Replacements in a minibinder against a Bacillales FMN reductase

The target was an FMN reductase from Bacillales, possibly a single domain of the protein, with this sequence: MAKVTIINGSPTPGSRLTAVLSLTEELLGKEGFEVRHLNVGELPPEDLIHTKFESGAIVKANAMVAEADAVVVASPVYQASYTGVLKTFLDLIPQKGLAGKVVLPLFIGGSLAHLLTIDYALKPVLSVLGARYILGGVYTVDSQVVRKEEGGYEIAEELKLRLEENVKELVRETKLRQQSS

The starting design was a 72-residue minibinder: QSKYERAEDHIRAAYRRLRRYADNGEISDEQFMELLGRLMARFEPLLEENGYEVTEEQFEEIFDEVMAEYLQ

Predicted starting complex, target first:
Amino acid sequence: MAKVTIINGSPTPGSRLTAVLSLTEELLGKEGFEVRHLNVGELPPEDLIHTKFESGAIVKANAMVAEADAVVVASPVYQASYTGVLKTFLDLIPQKGLAGKVVLPLFIGGSLAHLLTIDYALKPVLSVLGARYILGGVYTVDSQVVRKEEGGYEIAEELKLRLEENVKELVRETKLRQQSS
Amino acid sequence: QSKYERAEDHIRAAYRRLRRYADNGEISDEQFMELLGRLMARFEPLLEENGYEVTEEQFEEIFDEVMAEYLQ
């Protein structure tokens, strides 16, 4: 059974990004993938800030990444980049820790003008960590995810279809690499 | 292909075009980052004002204007 770890770089729960990731997890589960959540914001701040590579929490988080066949890297756009919270965890991933994995970026922001943060900010870091197959990703504009009066979020149909396409691509590429190994 | 996906294609095409200037040695890495910032600042109002219904020609015009202004 293929394993996917979702690395959620949002510092806050209950966001629009949470809704996108919940749908992504559902889609991956329908494809028979075992999905694991790694919410970076729930890791001990002292471990992240002071780079405690050997803490139980960091070792466990890194084990989730190491065991994954595919990784979803998710963040809201903060200051034309991914969040600092995400970076504190990425700093703790071992050398070549993303080698052999298919990576899917999932970003959310107020404007598509910040799309390129995936290309100029995130992808270079992932490449240094050994990632060789990084999908183009999905950039969600905030207006595509609307808070409902009864609670929760409604995701625009165009975005749902795009997530489905990207999940199917992630699944295909992951299975191809398993067959090759 | 949705209007968002088309806009993404145009944004990435502009990025690749600017990357070629840097790869060819026509601009430095520092100049690349400055020009990228200028392009992004111009793309944001274009996208908002047009409801993400944008054309390749609009992005090419902005690119040409930014490069012309910078190289003067």
């Amino acid at each position: 059974m293929a394993k996917v770890t979702i690395i959620n770089g949002s510092p806050t729960p209950g966001s629009r990004l949470t809704a996108v990731l919940s749908l992504t997890e559902e889609l991956l589960g329908k494809e028979g993938f075992e999905v694991r959540h790694l919410n970076v914001g729930e890791l001990p701040p002292e471990d992240l800030i002071h780079t405690k590579f050997e803490s139980g929490a960091i070792v466990k988080a890194n084990a989730m990444v190491a065991e994954a066949d595919a990784v979803v890297v998710a963040s809201p756009v903060y200051q034309a980049s991914y969040t600092g919270v995400l970076k504190t965890f990425l700093d703790l991933i071992p050398q070549k820790g993303l080698a052999g994995k298919v990576v899917l970026p999932l970003f959310i922001g107020g404007s598509l003008a910040h799309l390129l943060t995936i290309d100029y900010a995130l992808k270079p870091v992932l490449s240094v960590l050994g990632a060789r197959y990084i999908l183009g990703g999905v950039y969600t504009v905030d207006s595509q995810v609307v808070r409902k009066e009864e609670g929760g979020y409604e995701i625009a149909e165009e975005l749902k279809l795009r997530l489905e396409e990207n999940v199917k691509e992630l699944v295909r590429e992951t299975k191809l690499r398993q067959q090759s190994s | 292909q949705s209007k968002y996906e088309r806009a993404e294609d145009h944004i990435r095409a502009a990025y690749r075009r600017l990357r070629r200037y840097a790869d060819n040695g026509e601009i430095s890495d520092e100049q690349f980052m400055e020009l990228l910032g200028r392009l992004m600042a111009r793309f944001e109002p274009l996208l908002e004002e047009n409801g993400y219904e944008v054309t390749e020609e609009q992005f090419e015009e902005i690119f040409d204007e930014v490069m012309a202004e910078y190289l003067q």

The site on the target comprised a loop from S111 to H114, the adjoining helical residues L115, L116, I118, D119, Y120 and K123, loop residue G136, strand residues Y139 and V141, and further helical residues Q144, E158, R162 and E165. The binder faced it with its first two helices and nearby loops. All structures and outcomes came from predicting and comparing interfaces computationally, and none was measured.

1. The A13S/I27V/D29A mutant ranked higher than the starting design and became the incumbent. These binder positions lay in helix 1, a loop and helix 2, respectively, and none held a lasting contact with the target before or after replacement. The contacts therefore did not explain the gain.

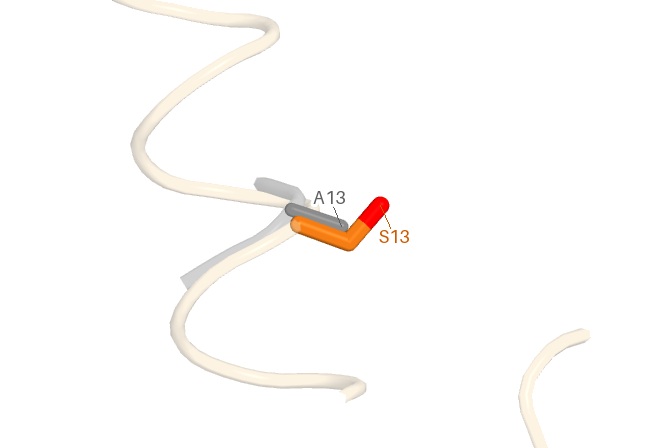
Close-up of A13S, with the old side chain gray and the new one orange; target residues, blue in these close-ups, are too distant to appear here. Throughout, dashed lines are the polar contacts of just the one model drawn; the text counts only contacts that most of the models share.

2. A7G/F43M/L47N scored far below the incumbent and was dropped. Binder L47, in helix 2, had rested against target L112 and A113, while binder A7 and F43 had only grazed that pair. The mutant could not be placed reliably on the target. A polar asparagine probably suited this nonpolar patch poorly, and glycine may have loosened helix 1, but the effects could not be separated.

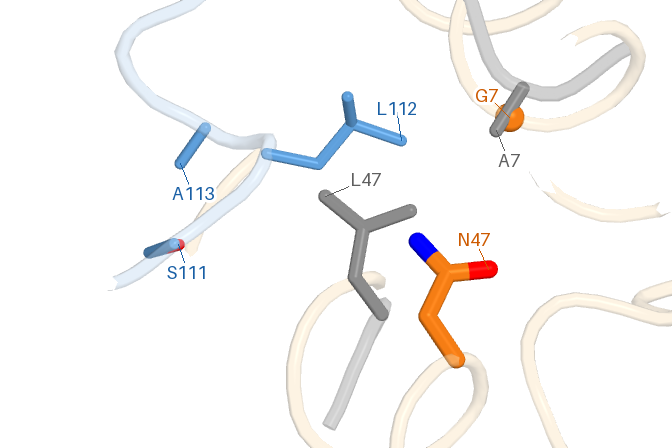
L47N and A7G beside target S111, L112 and A113.

3. E5L/E8N was predicted to be severely damaging and was not kept. Both helix 1 glutamates had formed salt bridges with target R162. Binder E8 had also lain against target L112 and L115, and binder E5 near the like charge of target E165. No dependable binding mode emerged, which suggested that removing both partners of the arginine outweighed any relief from repulsion.

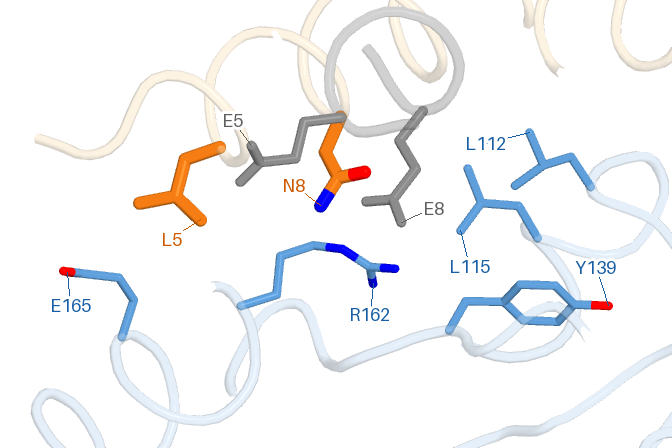
E8N and E5L with target L112, L115, Y139, R162 and E165.

4. The helix 2 mutant R38A/M40D ranked far lower, leaving the incumbent in place. Binder R38 had made no persistent contact, whereas binder M40 had leaned on the ring of target Y120. The mutant's placement was uncertain, but putting a short, charged side chain beside an aromatic surface seemed the likelier cause.

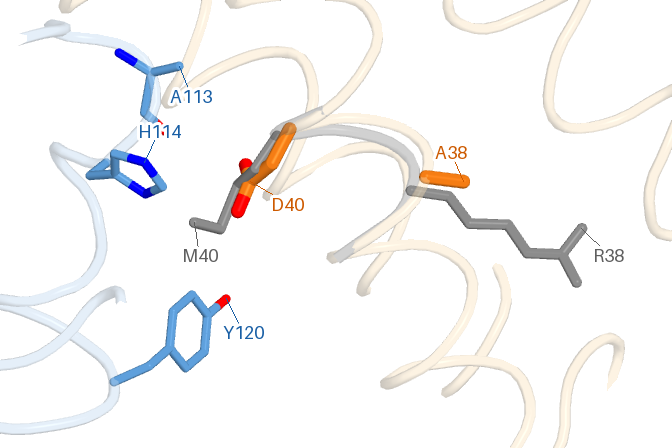
M40D and R38A, shown with target A113, H114 and Y120.

5. Y4I/R12D was predicted to bind much worse and was set aside. In helix 1, binder Y4 had covered target V141, Q144 and E158. Binder R12, although near the positive charge of target K123, had touched target L115, paired with target D119 and hydrogen-bonded to the backbone of target G136. The new complex was poorly defined. Aspartate plausibly turned the salt bridge into a repulsion, and isoleucine may have lacked the reach of tyrosine.

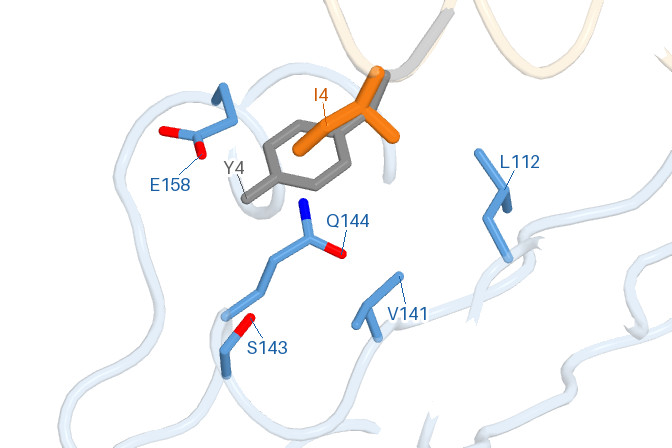
Y4I laid onto the earlier design's pose, with target L112, V141, S143, Q144 and E158.

6. S2K/M40Y scored far below the incumbent and was discarded. Binder S2, in the N-terminal loop, had brushed target E158, and binder M40 had contacted target Y120. With no trustworthy model of the new complex, one possibility was that a rigid ring could not fit where flexible methionine had, though the lysine could also have contributed.

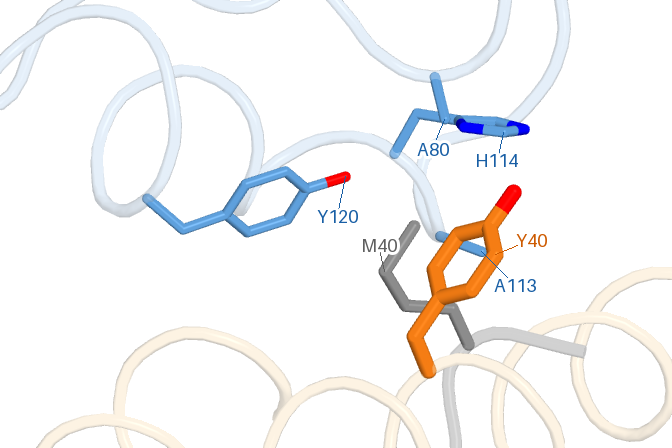
M40Y among target A80, A113, H114 and Y120.

7. M40D/E44Y/Y52I was predicted to be highly damaging, so the incumbent stood. Besides the methionine next to target Y120, the mutant lost binder E44, which had lain along target S111 and A113. It also lost binder loop residue Y52, which had touched target L112 and V141 and hydrogen-bonded to the backbone of that leucine. No clear bound arrangement remained. M40D had now appeared in two poor mutants, although never alone.

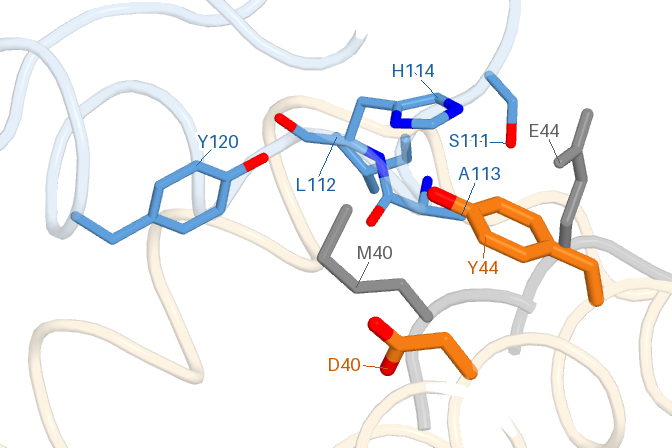
M40D and E44Y superimposed on the earlier design's pose, with target S111, L112, A113, H114 and Y120.

8. E5D/I11V/L47K ranked much lower and was not carried forward. Binder I11, in helix 1, had nestled among target L112, L115 and L116, binder L47 had met target L112 and A113, and binder E5 had paired with target R162. The prediction gave no reliable new contacts. Valine may have underfilled the leucine cluster, lysine may have brought charge into a nonpolar patch, and aspartate may have fallen short of the arginine.

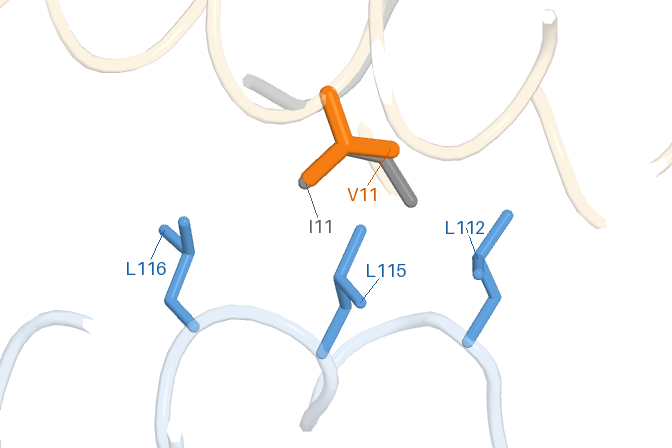
I11V facing target L112, L115 and L116.

9. The single replacement E8K was predicted to bind far worse and was rejected. Binder E8 had laid its side chain against target L112 and L115 while forming a salt bridge with target R162. This change alone left the binder without a convincing position on the target, most likely because lysine broke the ion pair and set two positive charges together.

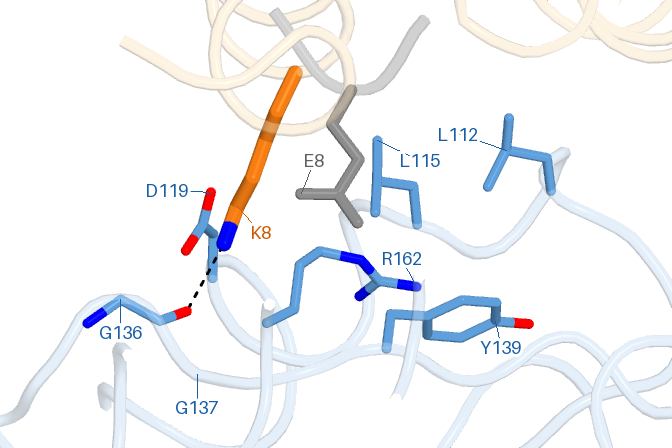
E8K with surrounding target residues, including L112, L115, D119 and R162.

10. A7L/E8A/E44L scored far below the incumbent, which was retained. Alanine at binder position 8 could not pair with target R162, and the two leucines altered positions that had faced target S111, L112 and A113. The docking was unresolved. The result was consistent with a need for the acid at position 8, although crowding at position 7 or the change at 44 could also have mattered.

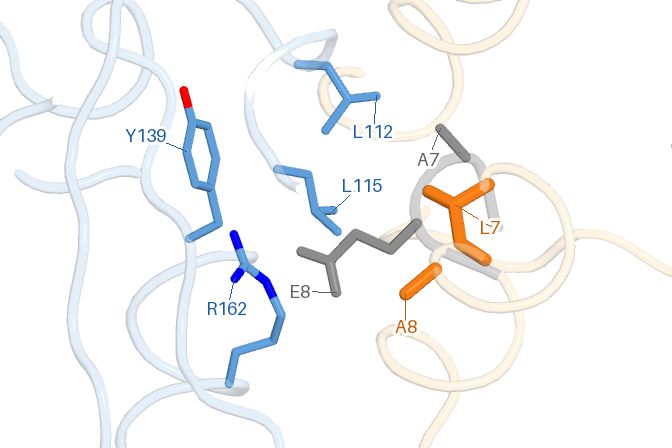
E8A and A7L near target L112, L115, Y139 and R162.

11. E8R/R12Q/Y15F was predicted to be strongly damaging and was dropped. The first two replacements removed the binder's partners for target R162 and D119. The third took the hydroxyl from binder Y15, which had reached from helix 1 to target L116 and D119. No credible complex was obtained, and the loss of both salt bridges seemed the most probable reason.

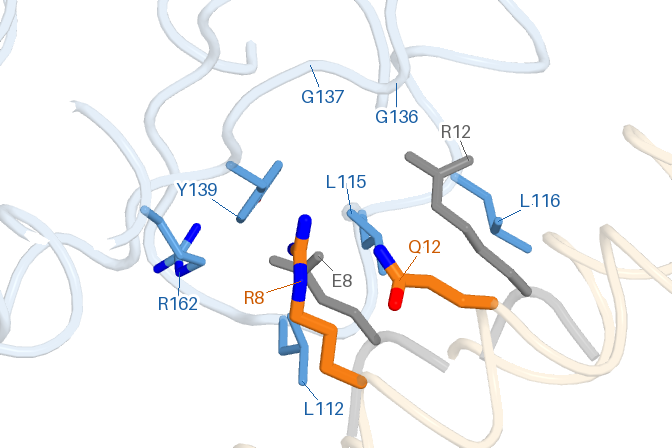
E8R and R12Q with target residues including L112, L115, L116, G136 and R162.

12. E5F/E8T/E44R ranked far lower and left the incumbent unchanged. Both acids next to target R162 were again removed, and a long cationic side chain replaced the glutamate beside target S111 and A113. The mutant's orientation could not be established. Like the other mutants at binder position 8, it pointed to the importance of an acid facing the target arginine.

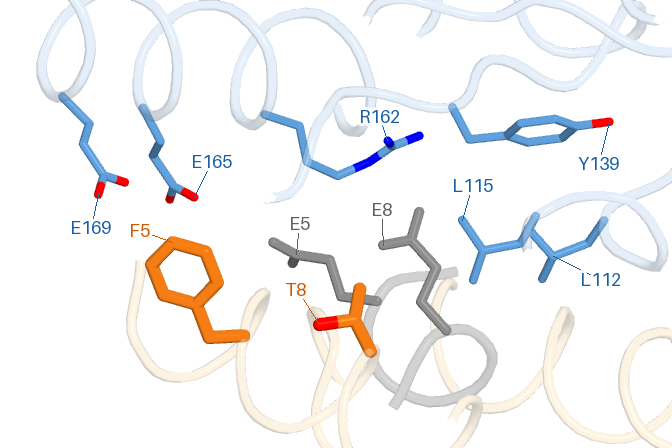
E8T and E5F with target L112, L115, Y139, R162, E165 and E169.

13. A22R/Y52V was predicted to be advantageous and became the incumbent. Binder position 22, in helix 1, had no regular target contact with either side chain. Binder V52 only skimmed target L112, giving up the tyrosine's backbone hydrogen bond and its contact with target V141. The salt bridge from binder E5 to target R162 also disappeared. These losses did not account for the gain, but they suggested that those interactions were dispensable.

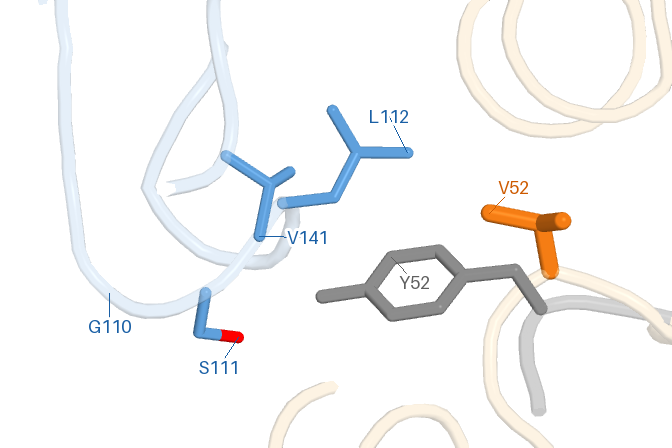
Y52V beside target G110, S111, L112 and V141.

14. Y15F on its own scored below the new incumbent and was not kept. Binder Y15 had contacted target L116, D119 and Y120, whereas phenylalanine retained only the leucine. The hydroxyl apparently extended the ring toward the more polar part of this patch.

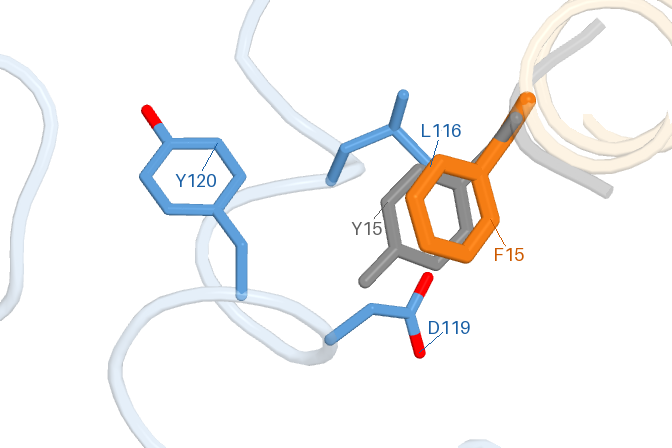
Y15F against target L116, D119 and Y120.

15. H10Y/A14S/R19Q was predicted to bind better and took over as the incumbent. None of these helix 1 positions engaged the target consistently in either form. Elsewhere, binder Y4 gained a contact with target L112 and a hydrogen bond to the backbone of target Y139. A small shift in the seating of the helix was possible, but no single replacement could be credited.

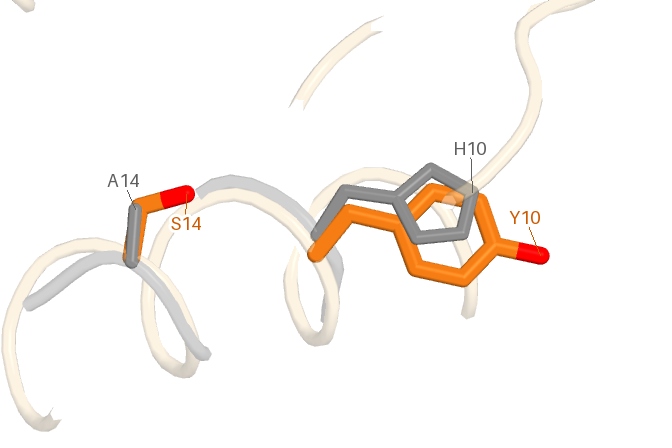
H10Y and A14S, with no target residue near enough to be drawn.

16. G51D ranked higher than the incumbent and was kept. Neither glycine nor aspartate at this binder loop position made a sustained target contact. Binder Y4 lost its two newly gained interactions, along with a contact with target R162. The contacts left the improvement unexplained and cast doubt on how much those extra interactions had mattered.

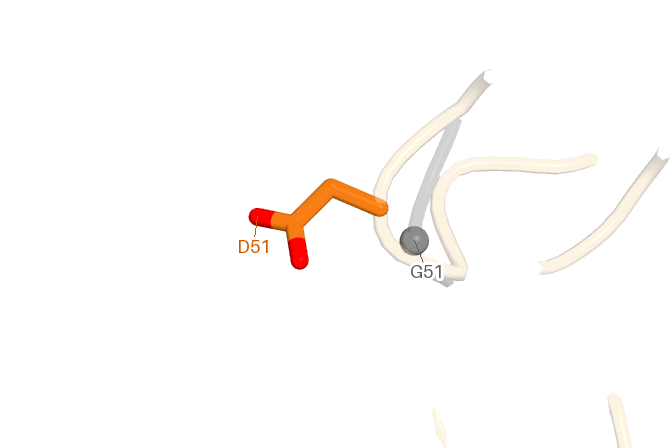
G51D, with no target residue within drawing distance.

The best design overall was this last incumbent, H10Y/A13S/A14S/R19Q/A22R/I27V/D29A/G51D/Y52V. It ranked far above the starting design, and its interface was predicted with confidence. Its sequence was: QSKYERAEDYIRSSYRRLQRYRDNGEVSAEQFMELLGRLMARFEPLLEENDVEVTEEQFEEIFDEVMAEYLQ

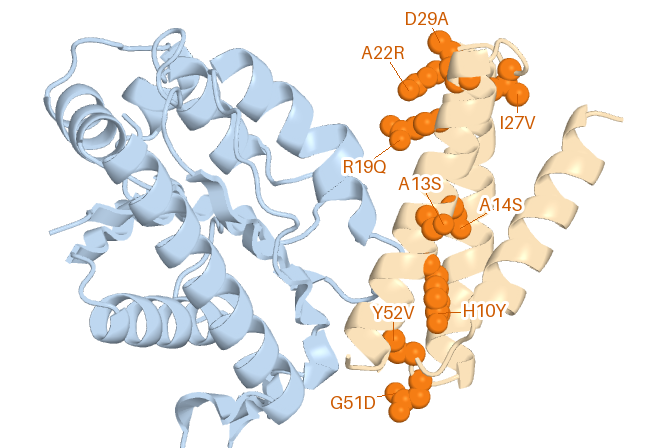
The whole final complex, with the target pale blue, the binder pale orange and side chains that differ from the start as orange spheres.

Taken together, the predictions favored a binder that covered the target's nonpolar patch and matched the charges beside it. The clearest evidence was for glutamate at binder position 8, facing target R162, and for tyrosine over phenylalanine at position 15, by target L116 and D119. Contacts and combined replacements also supported aliphatic side chains at binder I11 and L47 against target L112, A113, L115 and L116, and flexible, nonpolar binder M40 against target H114 and Y120. On the same indirect evidence, position 12 suited an arginine reaching target D119 and G136, position 4 a tyrosine over target V141, Q144 and E158, and position 44 a glutamate along target S111 and A113. Binder L36 also met target Y120 but was never varied.

The predictions disfavored every mutant that removed the acid at binder position 8, as well as combinations that reversed the charge at 12, put aspartate or tyrosine at 40, or put polar or charged residues at 47. Position 52 did not need an aromatic ring. The favored mutants left the central interface residues intact and changed only positions at its edge or outside it.